A protein surface made largely of loops poses a mixed chemical problem. Its exposed hydrophobic side chains gain from being covered, but among them lie backbone groups and polar side chains that need new partners once water is displaced. The site considered here, on the putative HNH nuclease YajD from Enterococcus, is such a surface, and the binder is a miniprotein of 74 residues. All the structures and binding outcomes that follow come from computation rather than measurement.

Target sequence: MSKPKRKCAVASCNVLIDYSEMYCMKHKQIKQEQAYVRNKHYNNTVRYSEKNKQYADFYNSREWKNKRKQILIRDNYICQPCLEEKGLIHEANMVHHKDELKDNWEKRLDEENLESVNTICHNKIDKKNRQNKKTK

Starting binder sequence: MSNLTPEQRAEVERYERTSRRLVRSWRRRGKTPAEIIELGRDLIGIHRRNPEELALTADMIDYLAGYWLWLVAQ

Co-folded model of the target and the binder:
């Protein structure tokens, strides 16, 4: 009695294989490679989401809210880059990490890593950091 | 003004020191008295918008506005 055969499950493939198999040797390898790539992409996406949650939880934390208020009071609600670089008085409405959370998590509450800024000065700092990151 | 607690007196003195430092810095930058007066208005504006956070009463802010004008007139 002849051993049963089936067509490879890939629609465009006509290779006959043992009935117990689903793919020919070639497509079996491709399916294994595709599964590897999907799993790698999934793991990277989960890791990215966990870091973003960590940052969001920090910015909502009591520790951050208290530290932010301390820094604003330390700086008299004056934007420090505007004062230091241009000698101008602009009201601060946020506290900026000199080393960003993603680059140096351990300095997230260090007062030397924190300064009061206004929205305009903050946007300029973010633009400069993106340029520096690109060139580094 | 004579009603300040010791803590409020300390805060006024801290703001006076800050004002003296800022005027010196602006004079070194070559700012004119008119420019320094305008910067002082911006500073007093910050105080008026954030009194509770900065531990300032309206009377303390009014005093500091007068101190600022006196300081710039030197």
């Amino acid at each position: 009695m002849s051993k049963p055969k089936r067509k490879c499950a890939v629609a465009s493939c006509n290779v006959l294989i043992d009935y117990s198999e689903m793919y020919c040797m070639k497509h079996k390898q491709i399916k294994q490679e595709q599964a590897y790539v999907r799993n790698k992409h999934y793991n990277n996406t989960v890791r990215y989401s966990e870091k973003n949650k960590q940052y969001a939880d920090f910015y909502n934390s009591r520790e951050w809210k208290n530290k932010r208020k301390q820094i604003l009071i330390r700086d008299n609600y004056i934007c420090q880059p505007c004062l230091e670089e241009k000698g101008l008085i602009h009201e601060a409405n946020m506290v900026h990490h000199k080393d960003e959370l993603k680059d140096n998590w351990e300095k997230r509450l260090d007062e030397e890593n924190l300064e009061s800024v206004n929205t305009i000065c903050h946007n300029k700092i973010d633009k400069k950091n993106r340029q520096n990151k690109k060139t580094k | 003004m004579s009603n300040l607690t010791p803590e409020q007196r300390a805060e006024v003195e801290r703001y006076e020191r800050t004002s003296r430092r800022l005027v010196r810095s602006w004079r070194r930058r070559g700012k004119t008295p008119a420019e320094i007066i305008e910067l002082g208005r911006d500073l007093i504006g910050i105080h008026r918008r954030n009194p509770e956070e900065l531990a300032l009463t309206a009377d303390m802010i009014d005093y500091l506005a007068g101190y600022w004008l006196w300081l710039v007139a030197q």

The target offers one loop stretch from Asn76 to Ile78 and another from Gly87 to Glu91, with the helical residues Leu83 to Lys86 between them. The binder meets these with its first two helices and the loop after the second. Each round makes one change to the template, meaning the best design so far, and is judged against it.

Round 1 makes the change p.Leu39Met in the binder's second helix, and predicted affinity decreases sharply. Leu39 rests against target Ile89, whereas the methionine variant cannot be placed on the target with confidence. A longer, more flexible side chain may fit this spot poorly, but there are no reliable new contacts to confirm that.

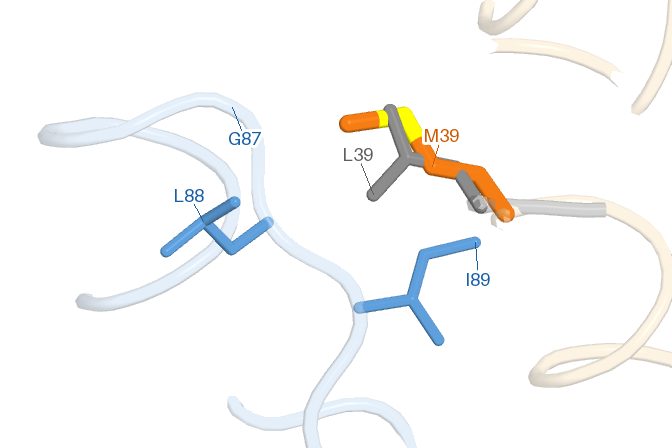
The change p.Leu39Met beside target Gly87, Leu88 and Ile89, with the old side chain in gray, the new one in orange and target residues in blue. The close-ups each come from a single predicted structure, whose polar contacts are dashed; only those that persist from model to model count as bonds in the text.

In round 2, p.Asn50Leu alters the binder's loop, and predicted binding is reduced. Asn50 does two jobs, lying against target Tyr77 and hydrogen bonding to target Glu91. The variant has no dependable bound structure, though a hydrocarbon side chain could not supply that hydrogen bond in any orientation.

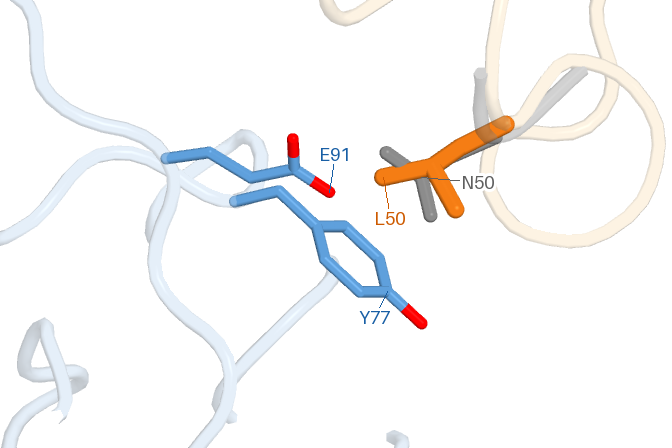
The change p.Asn50Leu, with target Tyr77 and Glu91.

Round 3 introduces p.Leu54Phe in the same loop, and computed binding goes down. Leu54 contacts the ring of target Tyr77. Phenylalanine is also hydrophobic, but larger and flat, so shape may be the difficulty. How this variant sits on the target remains uncertain.

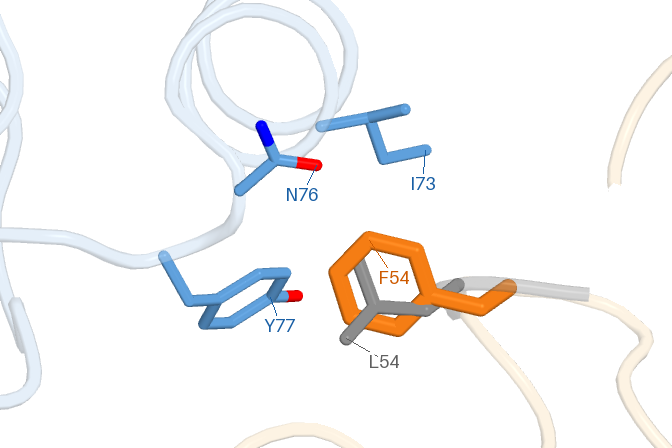
The change p.Leu54Phe, with target Ile73, Asn76 and Tyr77.

With p.Tyr15Lys in the first helix, round 4 sees predicted affinity increase greatly. Tyr15 only grazes target Asn76, while lysine both lies against it and forms a hydrogen bond to it. The binder's neighboring Arg14 gives up its own bond to Asn76. The advantage probably comes from lysine's flexible chain, which can offer a packing surface and a donor together. This variant becomes the template.

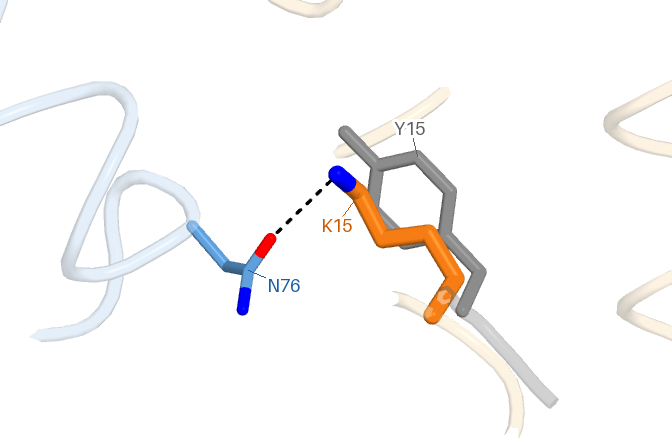
The change p.Tyr15Lys, with target Asn76.

Round 5 tests p.Arg29Tyr, farther along the first helix, and the modelled interface deteriorates. Arg29 hydrogen bonds to the backbone of target Leu83 and Glu84, but tyrosine finds no lasting contact. Arginine's long reach and multiple donors suit backbone carbonyls, and a single hydroxyl on a rigid ring appears unable to replace them.

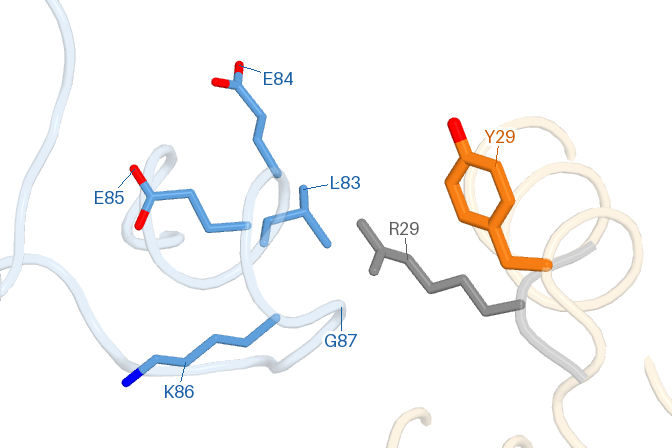
The change p.Arg29Tyr, with the target segment from Leu83 to Gly87.

In round 6, p.Glu13Ala leaves predicted binding essentially unchanged. Neither glutamate nor alanine at this first-helix position stays in touch with the target, which is consistent with the charge being dispensable for the interface. The template keeps Glu13.

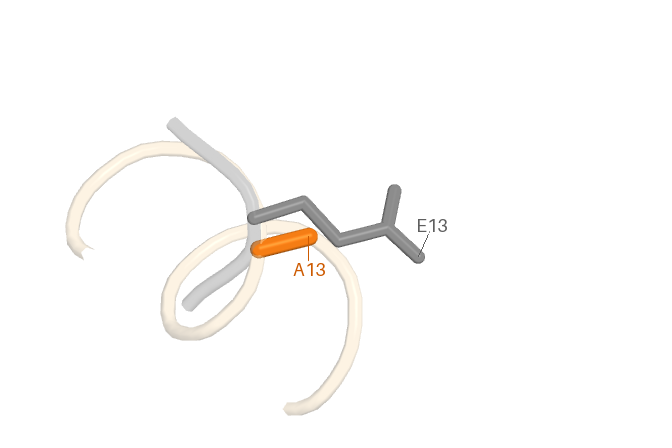
The change p.Glu13Ala, with no target residue near enough to be drawn.

Round 7 returns to the binder's loop with p.Asn50Ile, and computed binding goes down steeply. Isoleucine preserves the contact with target Tyr77 but loses the hydrogen bond to target Glu91. Taken with the leucine result, this suggests that packing alone is insufficient here, because the nearby carboxylate needs a polar partner.

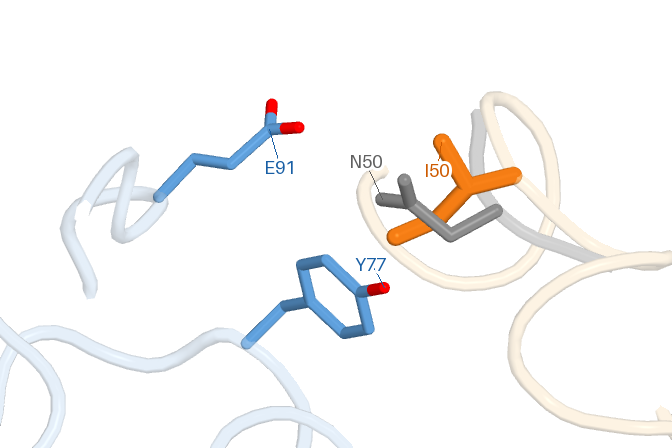
The change p.Asn50Ile, with target Tyr77 and Glu91.

Round 8 brings p.His47Tyr to the second helix, and the modelled interface improves. His47 has no persistent contact with the target, whereas the longer tyrosine settles against target Asn76. The ring plausibly helps by covering more of a residue that binder Lys15 already engages. The change is kept, so the template now carries both Lys15 and Tyr47.

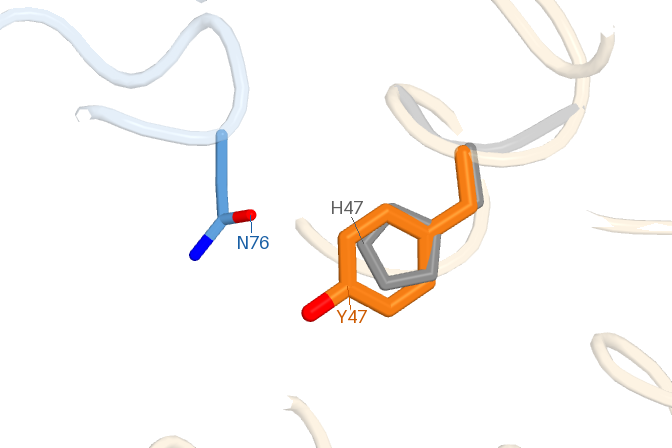
The change p.His47Tyr, with target Asn76.

After p.Asn50His in round 9, predicted affinity stays about the same. Histidine reproduces both roles of the asparagine, touching target Tyr77 and hydrogen bonding to target Glu91. This supports the inference that the position needs a donor more than it needs one particular shape. Asn50 remains in the template.

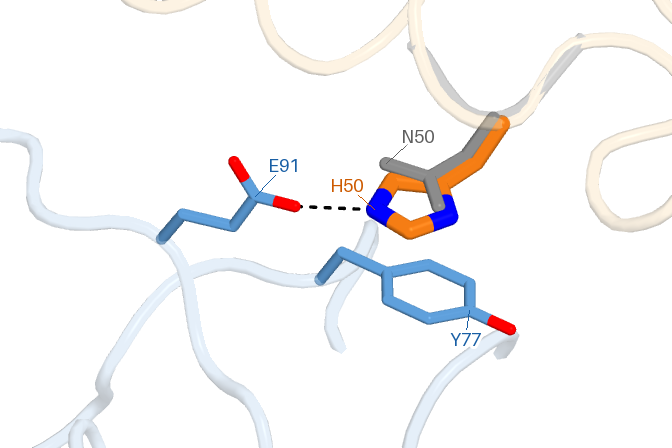
The change p.Asn50His, with target Tyr77 and Glu91.

Round 10 makes p.Trp26Asn in the first helix, and computed binding holds roughly level. Trp26 covers target Gly87 and Ile89 and hydrogen bonds to the Gly87 backbone, while asparagine merely brushes target Lys86 and Gly87. Binder Leu39 also loses a contact that it makes in this template with target Leu88.

Other binder residues may compensate. Arg29 gains a hydrogen bond to the backbone of target Glu85 and a contact with target Lys86, and binder Lys31 bonds to the Lys86 backbone. With no net gain, the template retains Trp26.

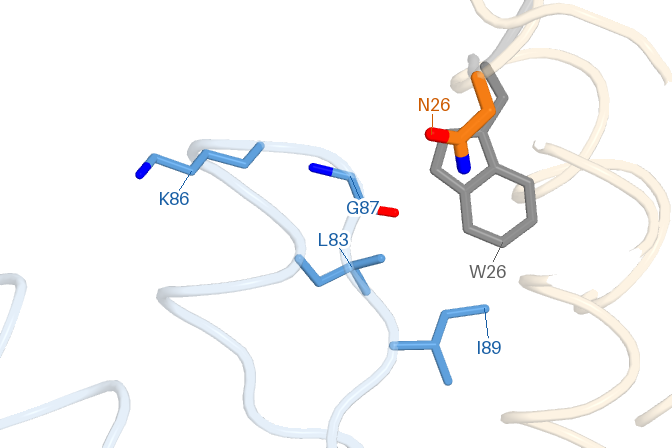
The change p.Trp26Asn, with target Leu83, Lys86, Gly87 and Ile89.

The variant of round 11, p.Ile46Leu in the second helix, is far inferior by the score. Ile46 lies against target Tyr77 and Glu91. Leucine keeps both contacts and adds target Ile78, but binder Leu39 parts from target Ile89. Moving the side chain's branch point may disturb the neighboring packing, although the contacts do not fully explain so large an effect.

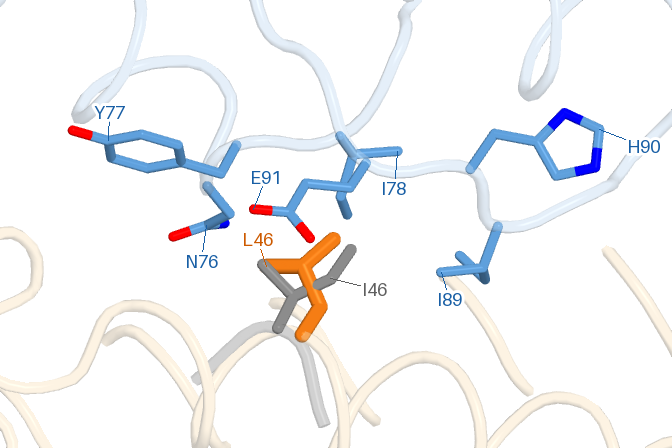
The change p.Ile46Leu, with target Asn76, Tyr77, Ile78, Ile89, His90 and Glu91.

In round 12 the change is p.Leu39Asn, and predicted binding is about unchanged. Leucine touches target Leu88 and Ile89. Asparagine keeps Ile89 and trades Leu88 for a hydrogen bond to the backbone of target Gly87, which may offset the lost packing. Unlike methionine, it resembles leucine in length and branching, though the two replacements are tested on different templates. Leu39 stays.

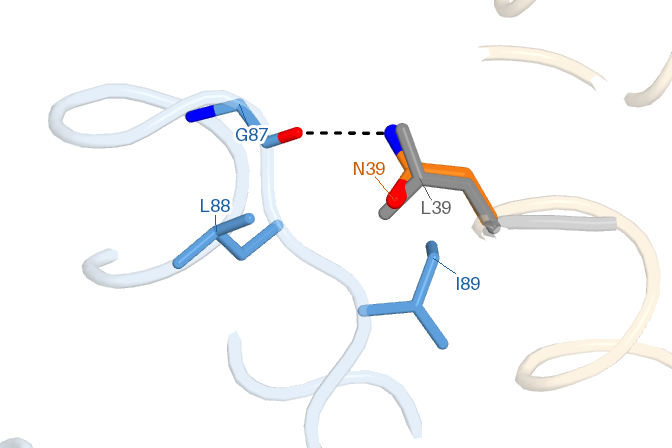
The change p.Leu39Asn, with target Gly87, Leu88 and Ile89.

Round 13 places p.Glu53Trp in the binder's loop, and predicted affinity decreases. Glu53 leans on target Tyr77, whereas tryptophan lies against target Lys69 and Ile73 instead. The bulky ring finds new surface, but apparently too little to repay the loss of the Tyr77 contact or of the negative charge.

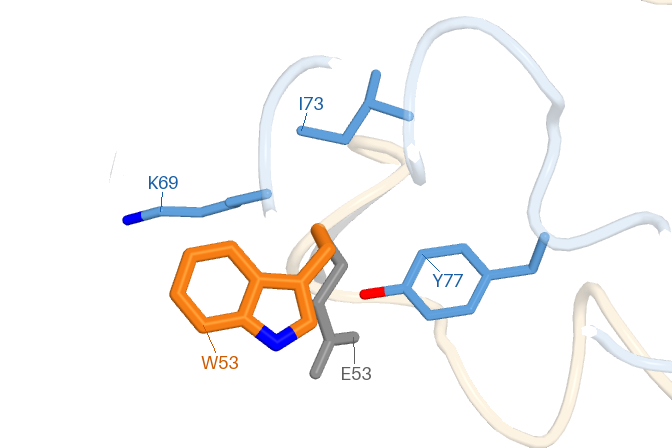
The change p.Glu53Trp, with target Lys69, Ile73 and Tyr77.

With p.Arg49Met in round 14, the modelled interface deteriorates. From the second helix, Arg49 forms a salt bridge with target Glu91, a residue that methionine scarcely reaches. Methionine retains a long, flexible chain, so the missing positively charged tip is the likely cause.

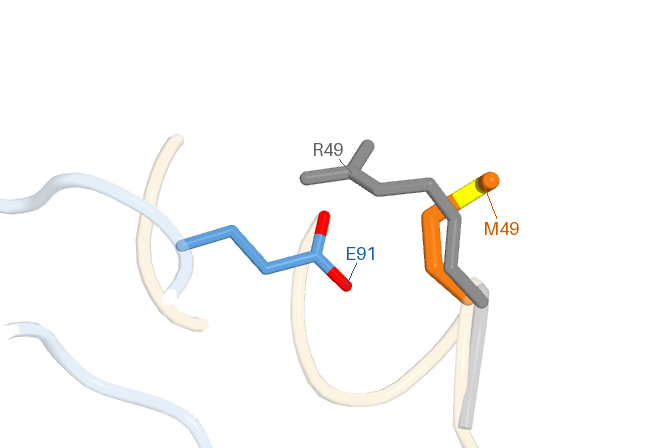
The change p.Arg49Met, with target Glu91.

Round 15 tries p.Leu43Trp, also in the second helix, and predicted binding is greatly reduced. Leu43 makes a hydrophobic contact with target Ile78, while the tryptophan variant yields no trustworthy arrangement of the two proteins. The indole may be too large for the space, but crowding remains a conjecture.

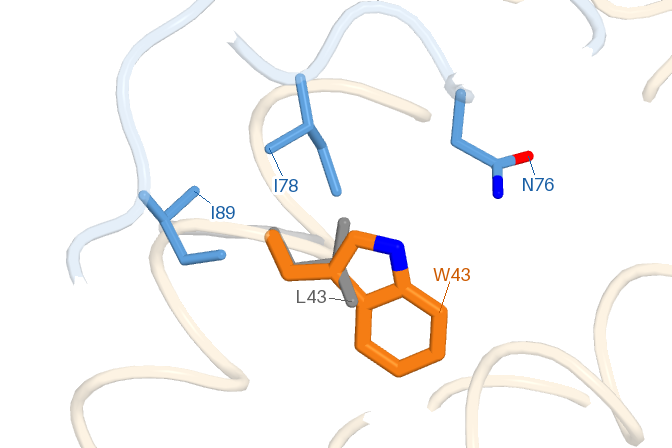
The change p.Leu43Trp, with target Asn76, Ile78 and Ile89.

Round 16 repeats p.Leu54Phe, now alongside Lys15 and Tyr47, and computed binding goes down sharply. In this template Leu54 nestles among target Ile73, Asn76 and Tyr77. Phenylalanine keeps the latter two but loses Ile73, and a new salt bridge from binder Glu53 to target Lys69 does not rescue it. Losses on both templates suggest that a flat ring matches this surface less well than leucine does.

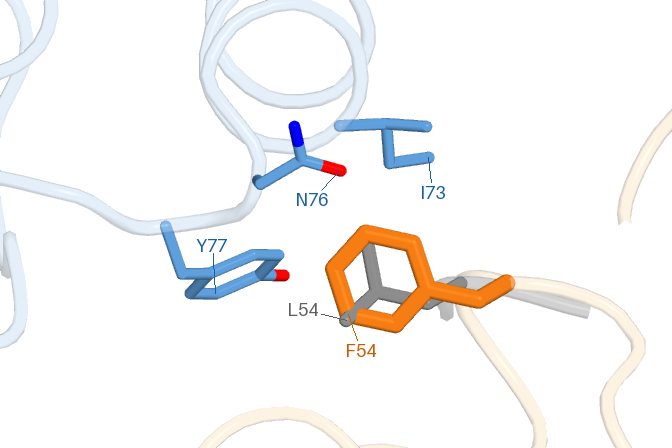
The change p.Leu54Phe in round 16, with target Ile73, Asn76 and Tyr77.

In round 17, p.Leu54Ser gives a large decrease in predicted affinity. Serine maintains none of leucine's contacts with target Ile73, Asn76 and Tyr77. Elsewhere, binder Thr18 gains a hydrogen bond to target Asn76, and binder Leu39 loses target Leu88. Since both a small polar residue and a larger aromatic one fare poorly, position 54 seems to need hydrophobic bulk of a particular shape.

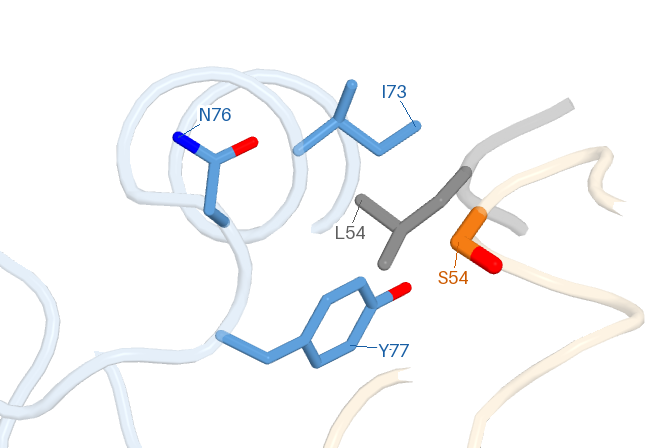
The change p.Leu54Ser, with target Ile73, Asn76 and Tyr77.

The best design of the series is the template from round 8, which combines p.Tyr15Lys and p.His47Tyr. It is far superior to the starting binder by the score, and its interface is predicted with confidence.

Final binder sequence: MSNLTPEQRAEVERKERTSRRLVRSWRRRGKTPAEIIELGRDLIGIYRRNPEELALTADMIDYLAGYWLWLVAQ

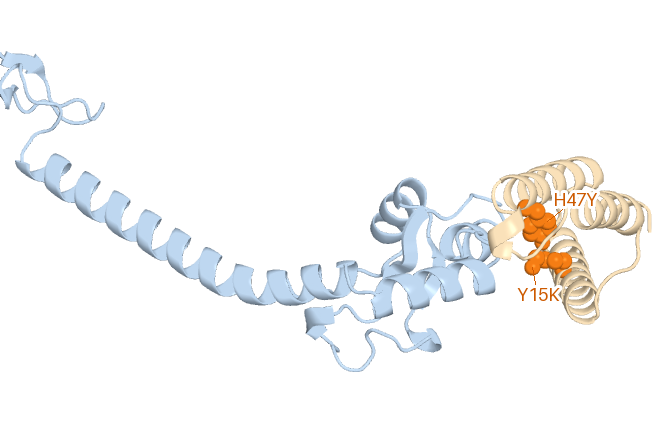
The whole final complex, with the target in pale blue, the binder in pale orange and the changed side chains, Lys15 and Tyr47, as orange spheres.

Against this target, the predictions favor closely fitted aliphatic side chains accompanied by well-placed hydrogen bond donors. Binder Leu43 on target Ile78, binder Ile46 on target Tyr77 and Glu91, and binder Leu54 among target Ile73, Asn76 and Tyr77 supply the packing. Target Asn76 is best served by a flexible donor, lysine, at binder position 15 and a tyrosine ring at 47. Target Glu91 calls for a positive charge at binder position 49 and a donor, asparagine or histidine, at 50, while the backbone of target Leu83 and Glu84 suits arginine at 29.

The predictions tolerate alanine at binder position 13 and asparagine at either 26 or 39, where new backbone hydrogen bonds accompany the lost packing. They disfavor the aromatic replacements tried at 29, 43, 53 and 54, nonpolar residues at 49 and 50, and serine at 54. Even conservative exchanges, methionine at 39 and leucine at 46, carry a large predicted cost, so a side chain's shape deserves as much attention here as its chemical class.